# Replacements in a nanobody against NADH-quinone oxidoreductase subunit F

The target was NADH-quinone oxidoreductase subunit F from Spirochaetales, possibly a single domain of it.

Target sequence: MKIEVCVGSSCHVKGGQDVLNLLKKSINKNGLEDKVTLAGTTCLGQCKSDGVNMRIDGNVVTGVTEAGFNEFFKSNVLVPLGK

Starting nanobody, numbered sequentially along the chain: QVQLVESGGGLVQAGDSLRLSCAASGRTDVSLAMGWFRQALGKEREFVAVIELIDGSTYYTDSVKGRFTISRDNAKNTVYLQMNSLKPEDTAVYYCARSDLINRRRYGREEFYQYWGQGTQVTVSS

The two are predicted to dock like this:
């Protein structure tokens, strides 16, 4: 699984670095380092939504916030990986 | 695209210290990790050290732990490799490398890095 987090200047306003750190910590806590690679990216075409936008195995996910992170991680990372 | 320029290499004696610098320019806002590889004459290029640019986490190959320190200055888009207690076996061309990826189990793989510098020679005489 490859997660490309939007960290470009047009998306900085919505806490991309904080969500990246949450992803890194949650991947480590769940022992998923062999299954998940984090990437930075720009220009997903969704930079006007609230929260952080990303692409998970090529599929766009929009509006990820620190408050919504745990539900996002369960639904988009844990469940697809059978965890 | 990212351009990487190494500096600080040279000829030193065993036990001496050197500090390498790698300045990045261009599109640096998506890069997540930056590190150092080295290649001795007649050998494969090997991983030395990496720093994660967001939180400053560092990882080292075993042969340099306790002697080498990687650090960063994000304001200058620069990373440093402080090399202390140098040995003749540290003699190599040192390459700066930069990645748009984070995976701490893959930092030793050359294909994990998208951008490379030209290299700087470090020679340690006995």
């Amino acid at each position: 699984m490859k997660i490309e987090v939007c960290v470009g200047s047009s998306c900085h306003v919505k806490g991309g670095q904080d969500v990246l750190n949450l992803l890194k910590k949650s991947i480590n806590k769940n022992g998923l380092e062999d299954k998940v690679t984090l990437a930075g990216t720009t220009c997903l075409g969704q930079c006007k939504s609230d929260g952080v936008n990303m692409r998970i195995d090529g599929n766009v996910v929009t509006g990820v916030t620190e408050a919504g992170f745990n539900e996002f991680f369960k639904s988009n990372v844990l469940v697809p990986l059978g965890k | 695209q990212v351009q990487l320029v190494e500096s600080g290499g040279g000829l030193v004696q065993a036990g001496d210290s050197l500090r390498l610098s790698c300045a990045a320019s261009g599109r640096t806002d998506v890069s997540l990790a930056m590190g150092w590889f080295r290649q001795a004459l007649g050998k494969e290029r090997e991983f030395v050290a990496v720093i994660e640019l967001i939180d400053g986490s560092t990882y080292y190959t075993d042969s340099v732990k306790g002697r080498f320190t990687i650090s960063r200055d994000n304001a200058k888009n620069t990373v440093y490799l402080q090399m202390n207690s140098l040995k003749p076996e540290d003699t190599a061309v040192y390459y700066c490398a930069r990645s748009d990826l984070i995976n701490r189990r893959r930092y030793g793989r050359e294909e994990f890095y998208q951008y490379w510098g030209q290299g700087t020679q470090v020679t340690v005489s006995s």

All structures and binding outcomes described here were predicted by computation, and none was measured.

## 1. Leu32Ile + Phe112Leu

Leu32Ile + Phe112Leu ranked worse than the starting design, which remained the incumbent. In the binder's CDR1, Leu32 had rested against target Leu20, Ala39 and Gly40, while Phe112 in CDR3 had made no lasting contact. The mutant could not be placed reliably on the target, so neither replacement could be singled out.

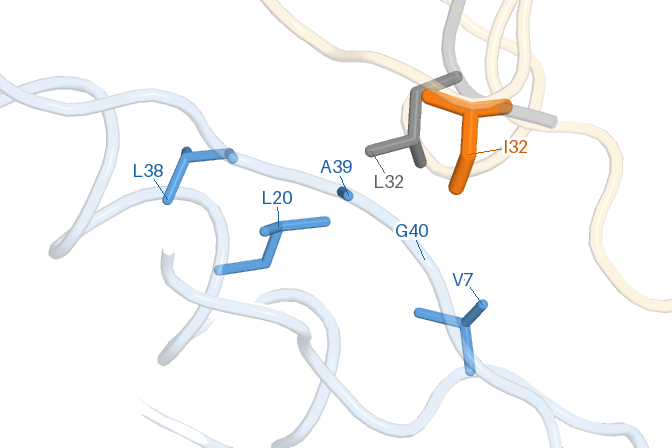
Leu32Ile near target Leu20, Ala39 and Gly40, with the old side chain gray, the new one orange and target residues blue. Dashes in these pictures mark polar contacts in a single prediction; some don't hold up in repeat predictions, and the text doesn't count them.

## 2. Asp100Asn + Leu101Glu + Arg105Ser

Asp100Asn + Leu101Glu + Arg105Ser, all in CDR3, improved predicted binding and became the incumbent. Binder Leu101 had packed against target Thr37 and Ala39; glutamate kept Thr37 and formed a salt bridge with target Lys2. Asn100 preserved a backbone hydrogen bond to target Gly40. Ser105 still touched target Asp34 but gave up arginine's salt bridges to Glu33 and Asp34. The new charge pair plausibly outweighed those losses.

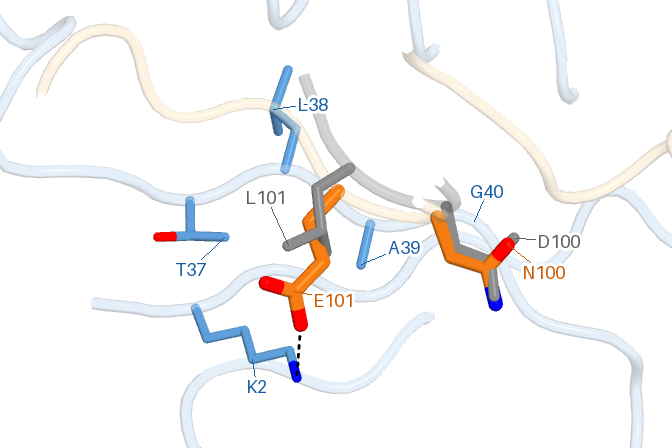
Leu101Glu and Asp100Asn beside target Lys2, Thr37 and Gly40.

## 3. Ile54Thr + Glu101Leu

Ile54Thr + Glu101Leu was predicted to bind more weakly and was dropped. Restoring binder Leu101 recovered contact with target Ala39 but removed the bridge to Lys2. In CDR2, Thr54 kept target Leu20, lost Asn21 and added a hydrogen bond to Lys24. The result again suggested that an acid suited position 101, although the smaller, more polar residue at 54 may have contributed.

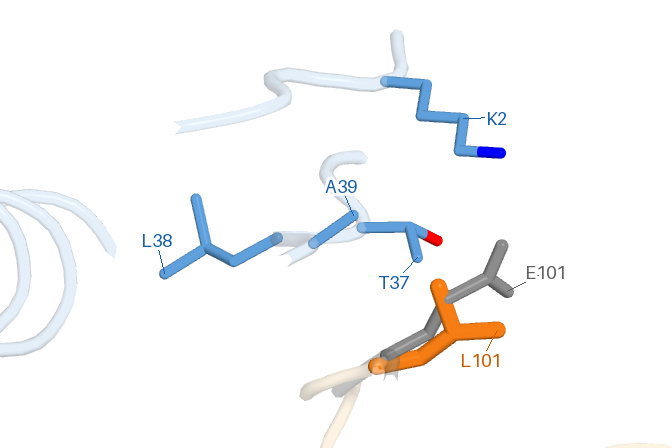
Glu101Leu with target Lys2, Thr37, Leu38 and Ala39.

## 4. Asp29Gly + Asn100Trp

With Asp29Gly + Asn100Trp, predicted binding was essentially unchanged, and the incumbent stayed. Binder residue 29 only grazed the target in either form. Trp100 made the same bond to target Gly40 as asparagine had, and because that bond joined two backbones, it probably asked little of the side chain. Binder Arg104 gained interactions with target Glu33 and Asp34, without a net benefit.

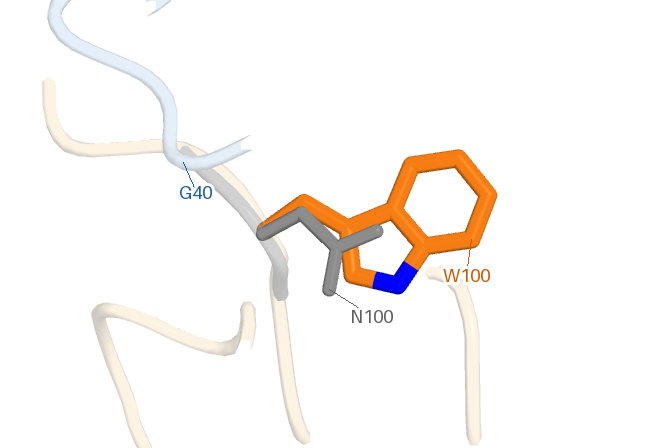
Asn100Trp opposite target Gly40.

## 5. Ser31Ile + Arg106Tyr

Ser31Ile + Arg106Tyr was computed to be favorable, and both replacements were carried forward. Their own contacts did not explain why: binder residue 31 had no consistent partner before or after, and residue 106 merely brushed target Thr37. The benefit may have been indirect, since binder Ile54 now packed against target Lys24, and binder Arg104 gained a backbone hydrogen bond with target Glu33 and a salt bridge with Asp34.

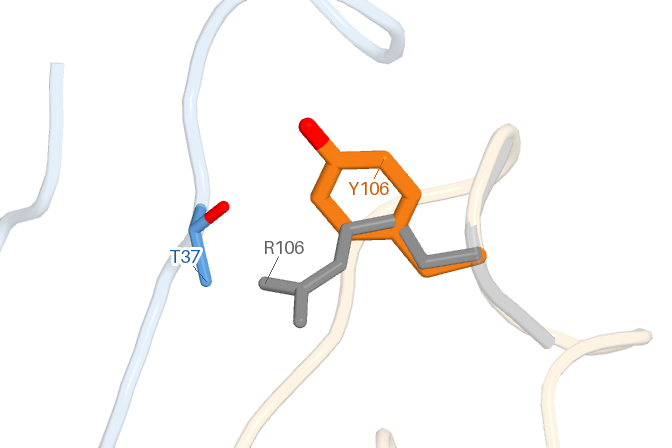
Arg106Tyr near target Thr37.

## 6. Asp29Gly + Val30Gly + Ile102Leu

Asp29Gly + Val30Gly + Ile102Leu ranked far worse and was discarded. Binder Val30 had covered target Val7, Gly40 and Thr41; glycine left only glancing contact, and Gly29 had no steady partner. Leu102 kept the backbone hydrogen bond to target Leu38 but lost Lys24, and binder Arg104 lost its backbone bond and packing with target Glu33. Adjacent glycines may have loosened CDR1 as well as stripping its packing, though no replacement was isolated.

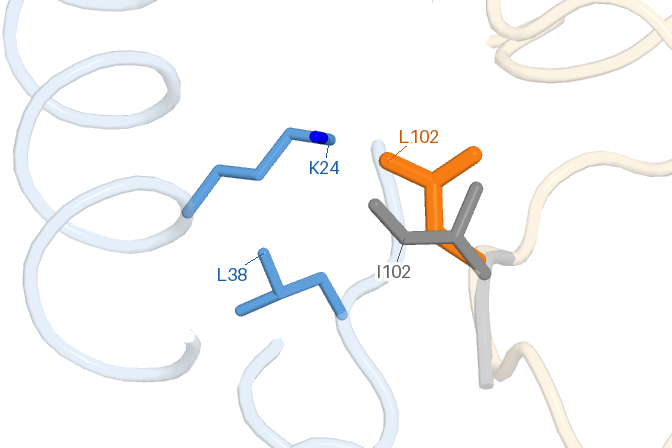
Ile102Leu with target Lys24 and Leu38.

## 7. Val30Ala + Asn103Tyr

Val30Ala + Asn103Tyr was expected to hurt and was not kept. The shorter binder Ala30 reached only target Gly40. Tyr103 exchanged asparagine's hydrogen bond to target Thr37 for one to the backbone of Asp34 and packed more widely. Meanwhile binder Ile54 and Ile102 lost packing against target Lys24, and Ile102 against Leu38 too. Added contact around the ring apparently did not repay the losses elsewhere.

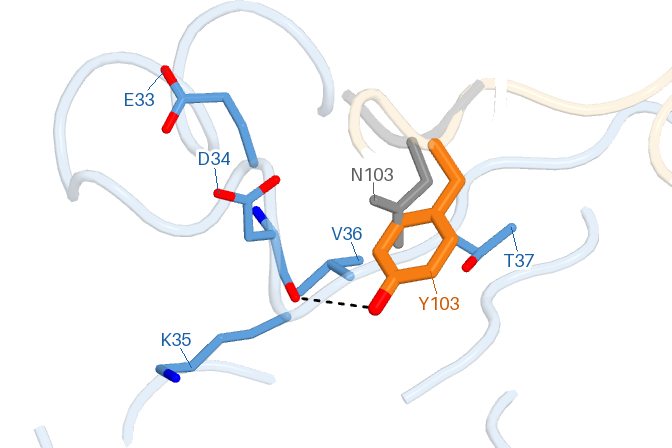
Asn103Tyr along the target segment from Glu33 to Thr37.

## 8. Asn100Asp + Asn103Gly

Asn100Asp + Asn103Gly greatly reduced predicted binding, leaving the incumbent in place. No dependable complex emerged. Binder Asn103 had packed against and hydrogen-bonded to target Thr37, and glycine removed that side chain while making the loop more flexible. This seemed the likelier cause, because Asp100 had supported the backbone bond to target Gly40 in the starting design.

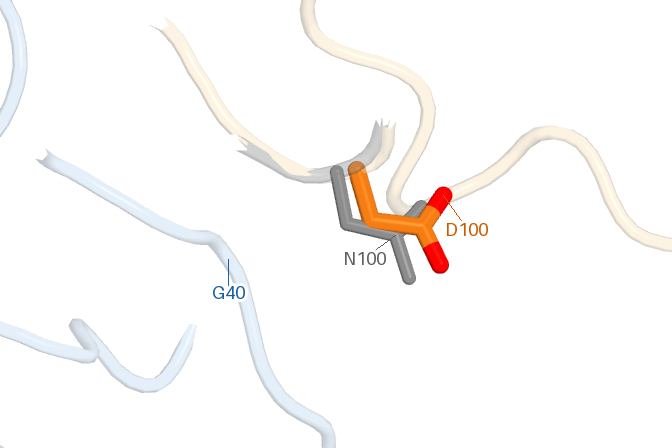
Asn100Asp near target Gly40.

## 9. Asp55Asn + Ser57Arg

Asp55Asn + Ser57Arg was computed to be strongly unfavorable and was rejected. Binder Asp55 had formed a salt bridge with Lys24 on the target helix, and Ser57 had lightly touched the same lysine. The mutant's position was uncertain, but removing a negative charge and adding a positive one beside a lysine could have turned attraction into repulsion.

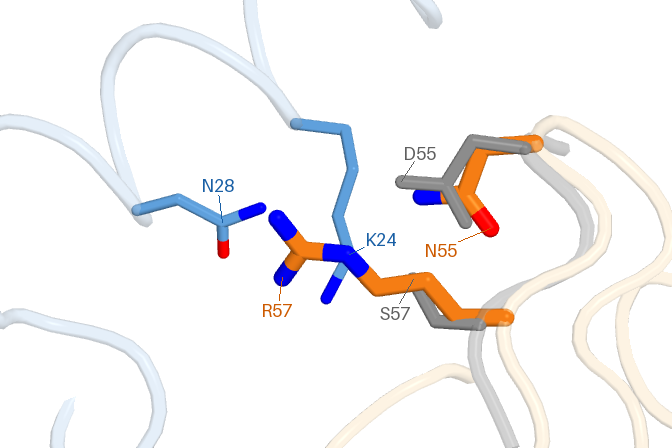
Asp55Asn and Ser57Arg beside target Lys24 and Asn28.

## 10. Val30Met + Asn100Leu

Val30Met + Asn100Leu was predicted to bind more tightly and took over as the incumbent. Binder Met30 kept target Gly40 and Thr41 and traded Val7 for Thr42. Leu100 only skimmed target Leu38 to Gly40, no longer making the backbone hydrogen bond, which thus appeared dispensable. Methionine's long, flexible side chain may have fitted this surface better, but the pair shared the credit.

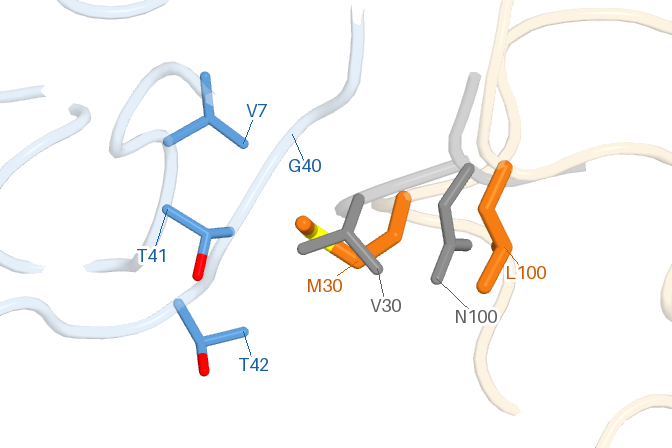
Val30Met and Asn100Leu with target Val7, Gly40, Thr41 and Thr42.

## 11. Glu52Asp + Asn103Thr + Tyr106Val

Glu52Asp + Asn103Thr + Tyr106Val ranked far worse and was set aside, with no trustworthy bound arrangement. Binder Glu52 had formed a salt bridge with target Lys24, Asn103 had hydrogen-bonded to target Thr37 and the Val36 backbone, and Tyr106 had been peripheral. Aspartate kept the charge with less reach, and threonine stayed polar with a different shape, so either may have missed its partners.

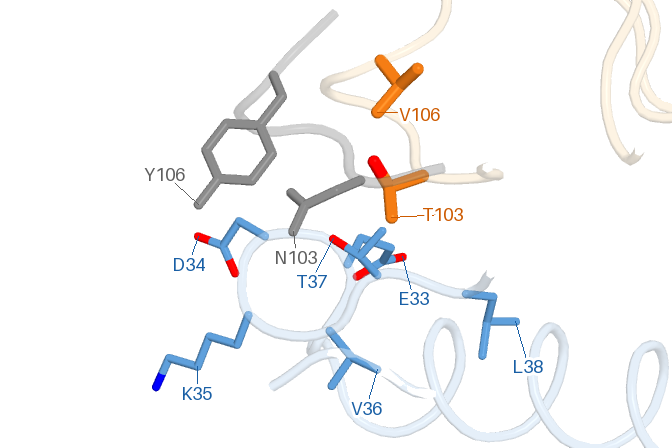
Asn103Thr and Tyr106Val along target Glu33 to Leu38.

## 12. Asp55Tyr + Glu101Tyr + Asn103Glu

Predicted binding fell sharply with Asp55Tyr + Glu101Tyr + Asn103Glu, and the incumbent stood. Only the old contacts offered clues, as the new complex was unreliable. Binder Asp55 had engaged target Lys24 and Asn28, and Glu101 had paired with target Lys2. The mutant took acids away from both lysines and put one near target Asp34, probably a poor charge match at each site.

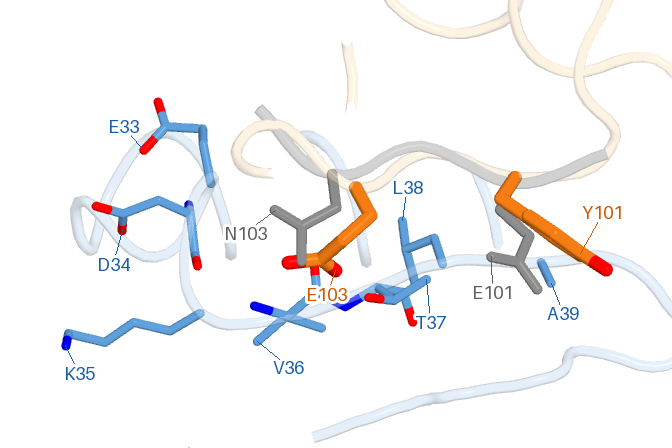
Glu101Tyr and Asn103Glu, laid onto the incumbent's pose, beside target Glu33 to Ala39.

## 13. Leu100Thr + Ile102Leu

Leu100Thr + Ile102Leu was predicted to bind much more weakly and was not retained. Binder residue 100 stayed marginal. Leu102 kept target Lys24 and the backbone bond to Leu38, but no longer packed against that leucine. Binder Asp55 exchanged its hydrogen bond to target Asn28 for a salt bridge with Lys24, and binder Asn103 lost its bond to target Val36. These modest shifts did not readily explain so large a drop.

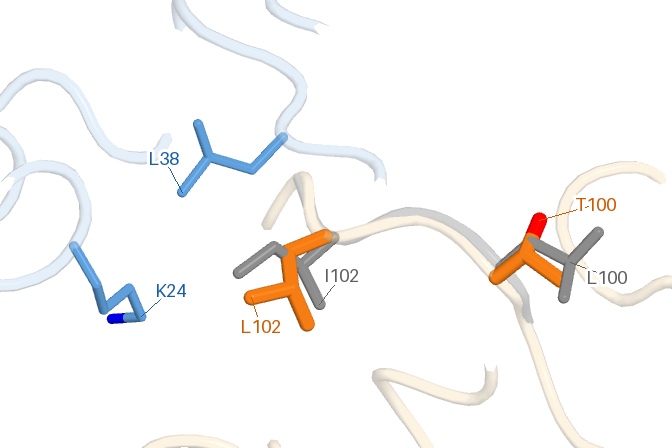
Ile102Leu and Leu100Thr with target Lys24 and Leu38.

## 14. Leu32Val + Ile102Leu

Leu32Val + Ile102Leu was expected to help and became the incumbent. Binder residue 32 lost its contact with target Ala39, but neighboring Ile31 now packed against target Leu20, Leu38 and Ala39, while binder Met30 left target Gly40 and Thr41. Leu102 preserved isoleucine's packing and backbone bond. The smaller valine may have let CDR1 settle with Ile31 on the hydrophobic patch. Ile102Leu had also appeared in two much weaker mutants, so the accompanying replacements evidently mattered.

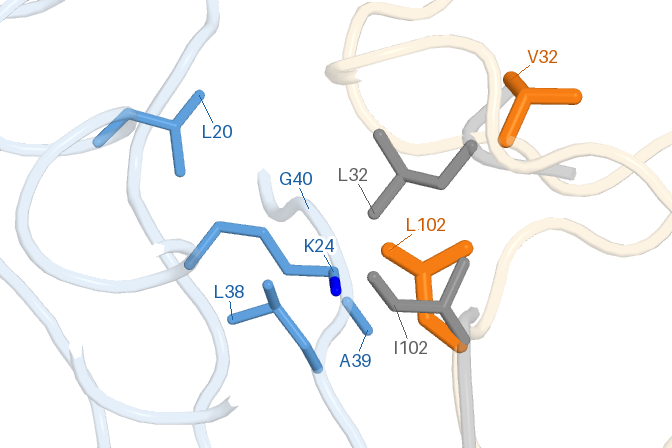
Ile102Leu and Leu32Val near target Leu20, Lys24, Leu38 and Ala39.

## 15. Met30Ser + Leu102Ile

Met30Ser + Leu102Ile was computed to be highly unfavorable and was dropped. Binder Met30 had lain against target Val7, which serine hardly reached. Ile102 held target Leu38 but lost Lys24, and binder Asp55 lost its bond to target Asn28. Since isoleucine had served in earlier incumbents, the likelier cost was lost hydrophobic bulk at 30, in line with the glycine and alanine mutants.

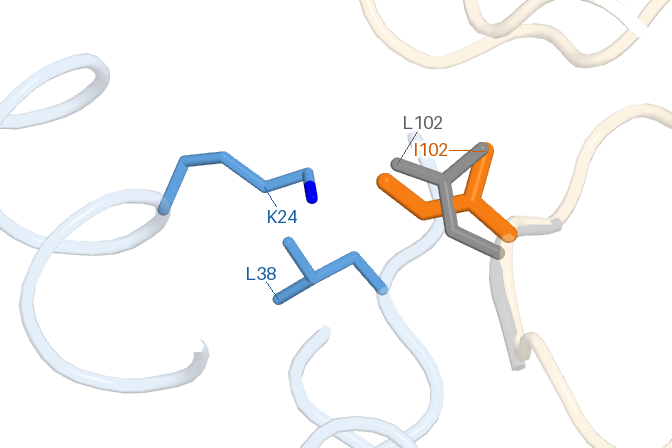
Leu102Ile beside target Lys24 and Leu38.

## 16. Ile54Tyr + Leu100Val

Ile54Tyr + Leu100Val ranked far worse, so the incumbent remained. Binder Ile54 had sat against Leu20 and Lys24 of the target helix, whereas Leu100 had made only faint contact. The mutant found no convincing placement. Tyrosine may have crowded the helix, though valine, branched near the backbone like the earlier threonine at 100, could also have disturbed CDR3.

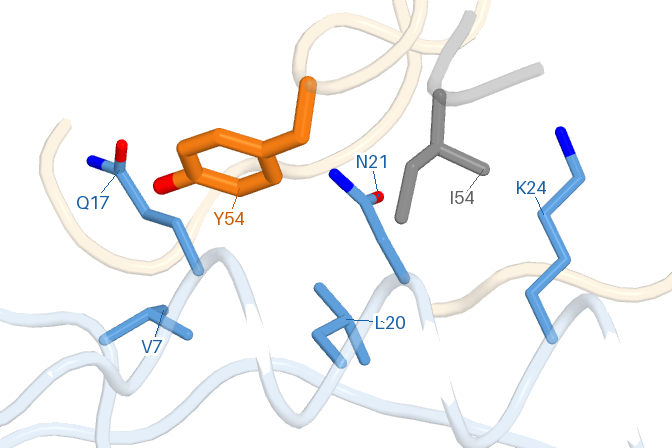
Ile54Tyr near target Gln17, Leu20, Asn21 and Lys24.

## 17. Asp55Tyr + Ser57Thr + Tyr59Gly

Asp55Tyr + Ser57Thr + Tyr59Gly was expected to hurt badly and was discarded. Binder Asp55 had made a salt bridge to target Lys24 and a hydrogen bond to Asn28, while Ser57 and Tyr59 had scarcely met the target. As with every mutant lacking Asp55, the complex was poorly defined. That pattern suggested a need for the acid, although it was never replaced alone.

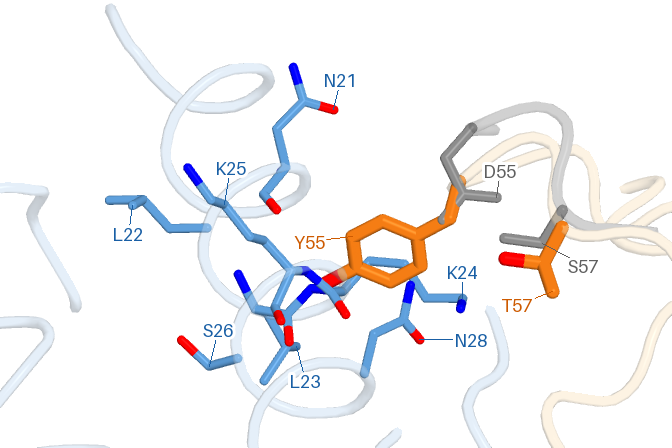
Asp55Tyr and Ser57Thr, laid onto the incumbent's pose, near target Asn21, Lys24, Lys25 and Asn28.

## 18. Tyr59Trp + Asn103Met

Tyr59Trp + Asn103Met markedly reduced predicted binding and was not adopted. Binder Tyr59 had only brushed target Glu33, while Asn103 had packed against target Asp34 and Thr37 and hydrogen-bonded to the latter. The new contacts could not be established. Methionine probably could not reproduce the amide's bond, but the bulkier tryptophan may also have interfered.

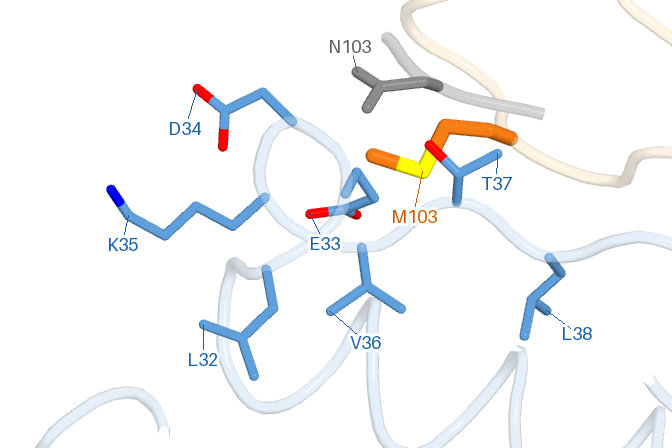
Asn103Met along target Leu32 to Leu38.

## The final design and what the target wanted

The best design was mutant 14, which ranked far better than the start and had a confidently predicted interface. It carried Val30Met + Ser31Ile + Leu32Val + Asp100Leu + Leu101Glu + Ile102Leu + Arg105Ser + Arg106Tyr.

Final sequence: QVQLVESGGGLVQAGDSLRLSCAASGRTDMIVAMGWFRQALGKEREFVAVIELIDGSTYYTDSVKGRFTISRDNAKNTVYLQMNSLKPEDTAVYYCARSLELNRSYYGREEFYQYWGQGTQVTVSS

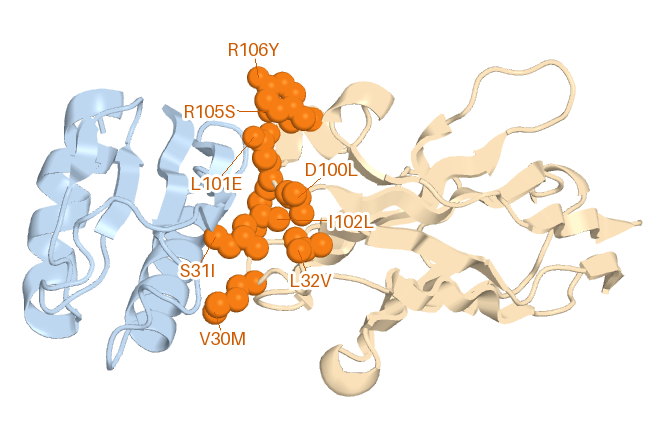
The final complex, with the target pale blue, the binder pale orange and side chains that differ from the start as orange spheres.

Because replacements always came in groups, preferences at single positions remained inferences. In CDR3, the predictions favored glutamate at 101 facing target Lys2, and leucine or isoleucine at 102, backbone-bonded to target Leu38 and packed against Lys24. They favored asparagine at 103, hydrogen-bonded to target Thr37; every mutant that replaced it ranked worse. Binder Arg104 and Ser105 continued the contact along the target loop at Glu33 and Asp34.

In CDR2, the predictions favored the acids Glu52 and Asp55 around target Lys24, with aliphatic Ile54 against the helix. In CDR1, they favored hydrophobic bulk: Met30 on target Val7, and Ile31 on target Val5, Leu20, Leu38 and Ala39, accompanied by the smaller binder Val32.

Binder position 100 accepted varied side chains, though mutants with threonine or valine there fared poorly. The predictions also disfavored mutants that shrank residue 30, put an aromatic ring at 54 or 55, added positive charge near target Lys24, or removed the acids facing target Lys2 and Lys24.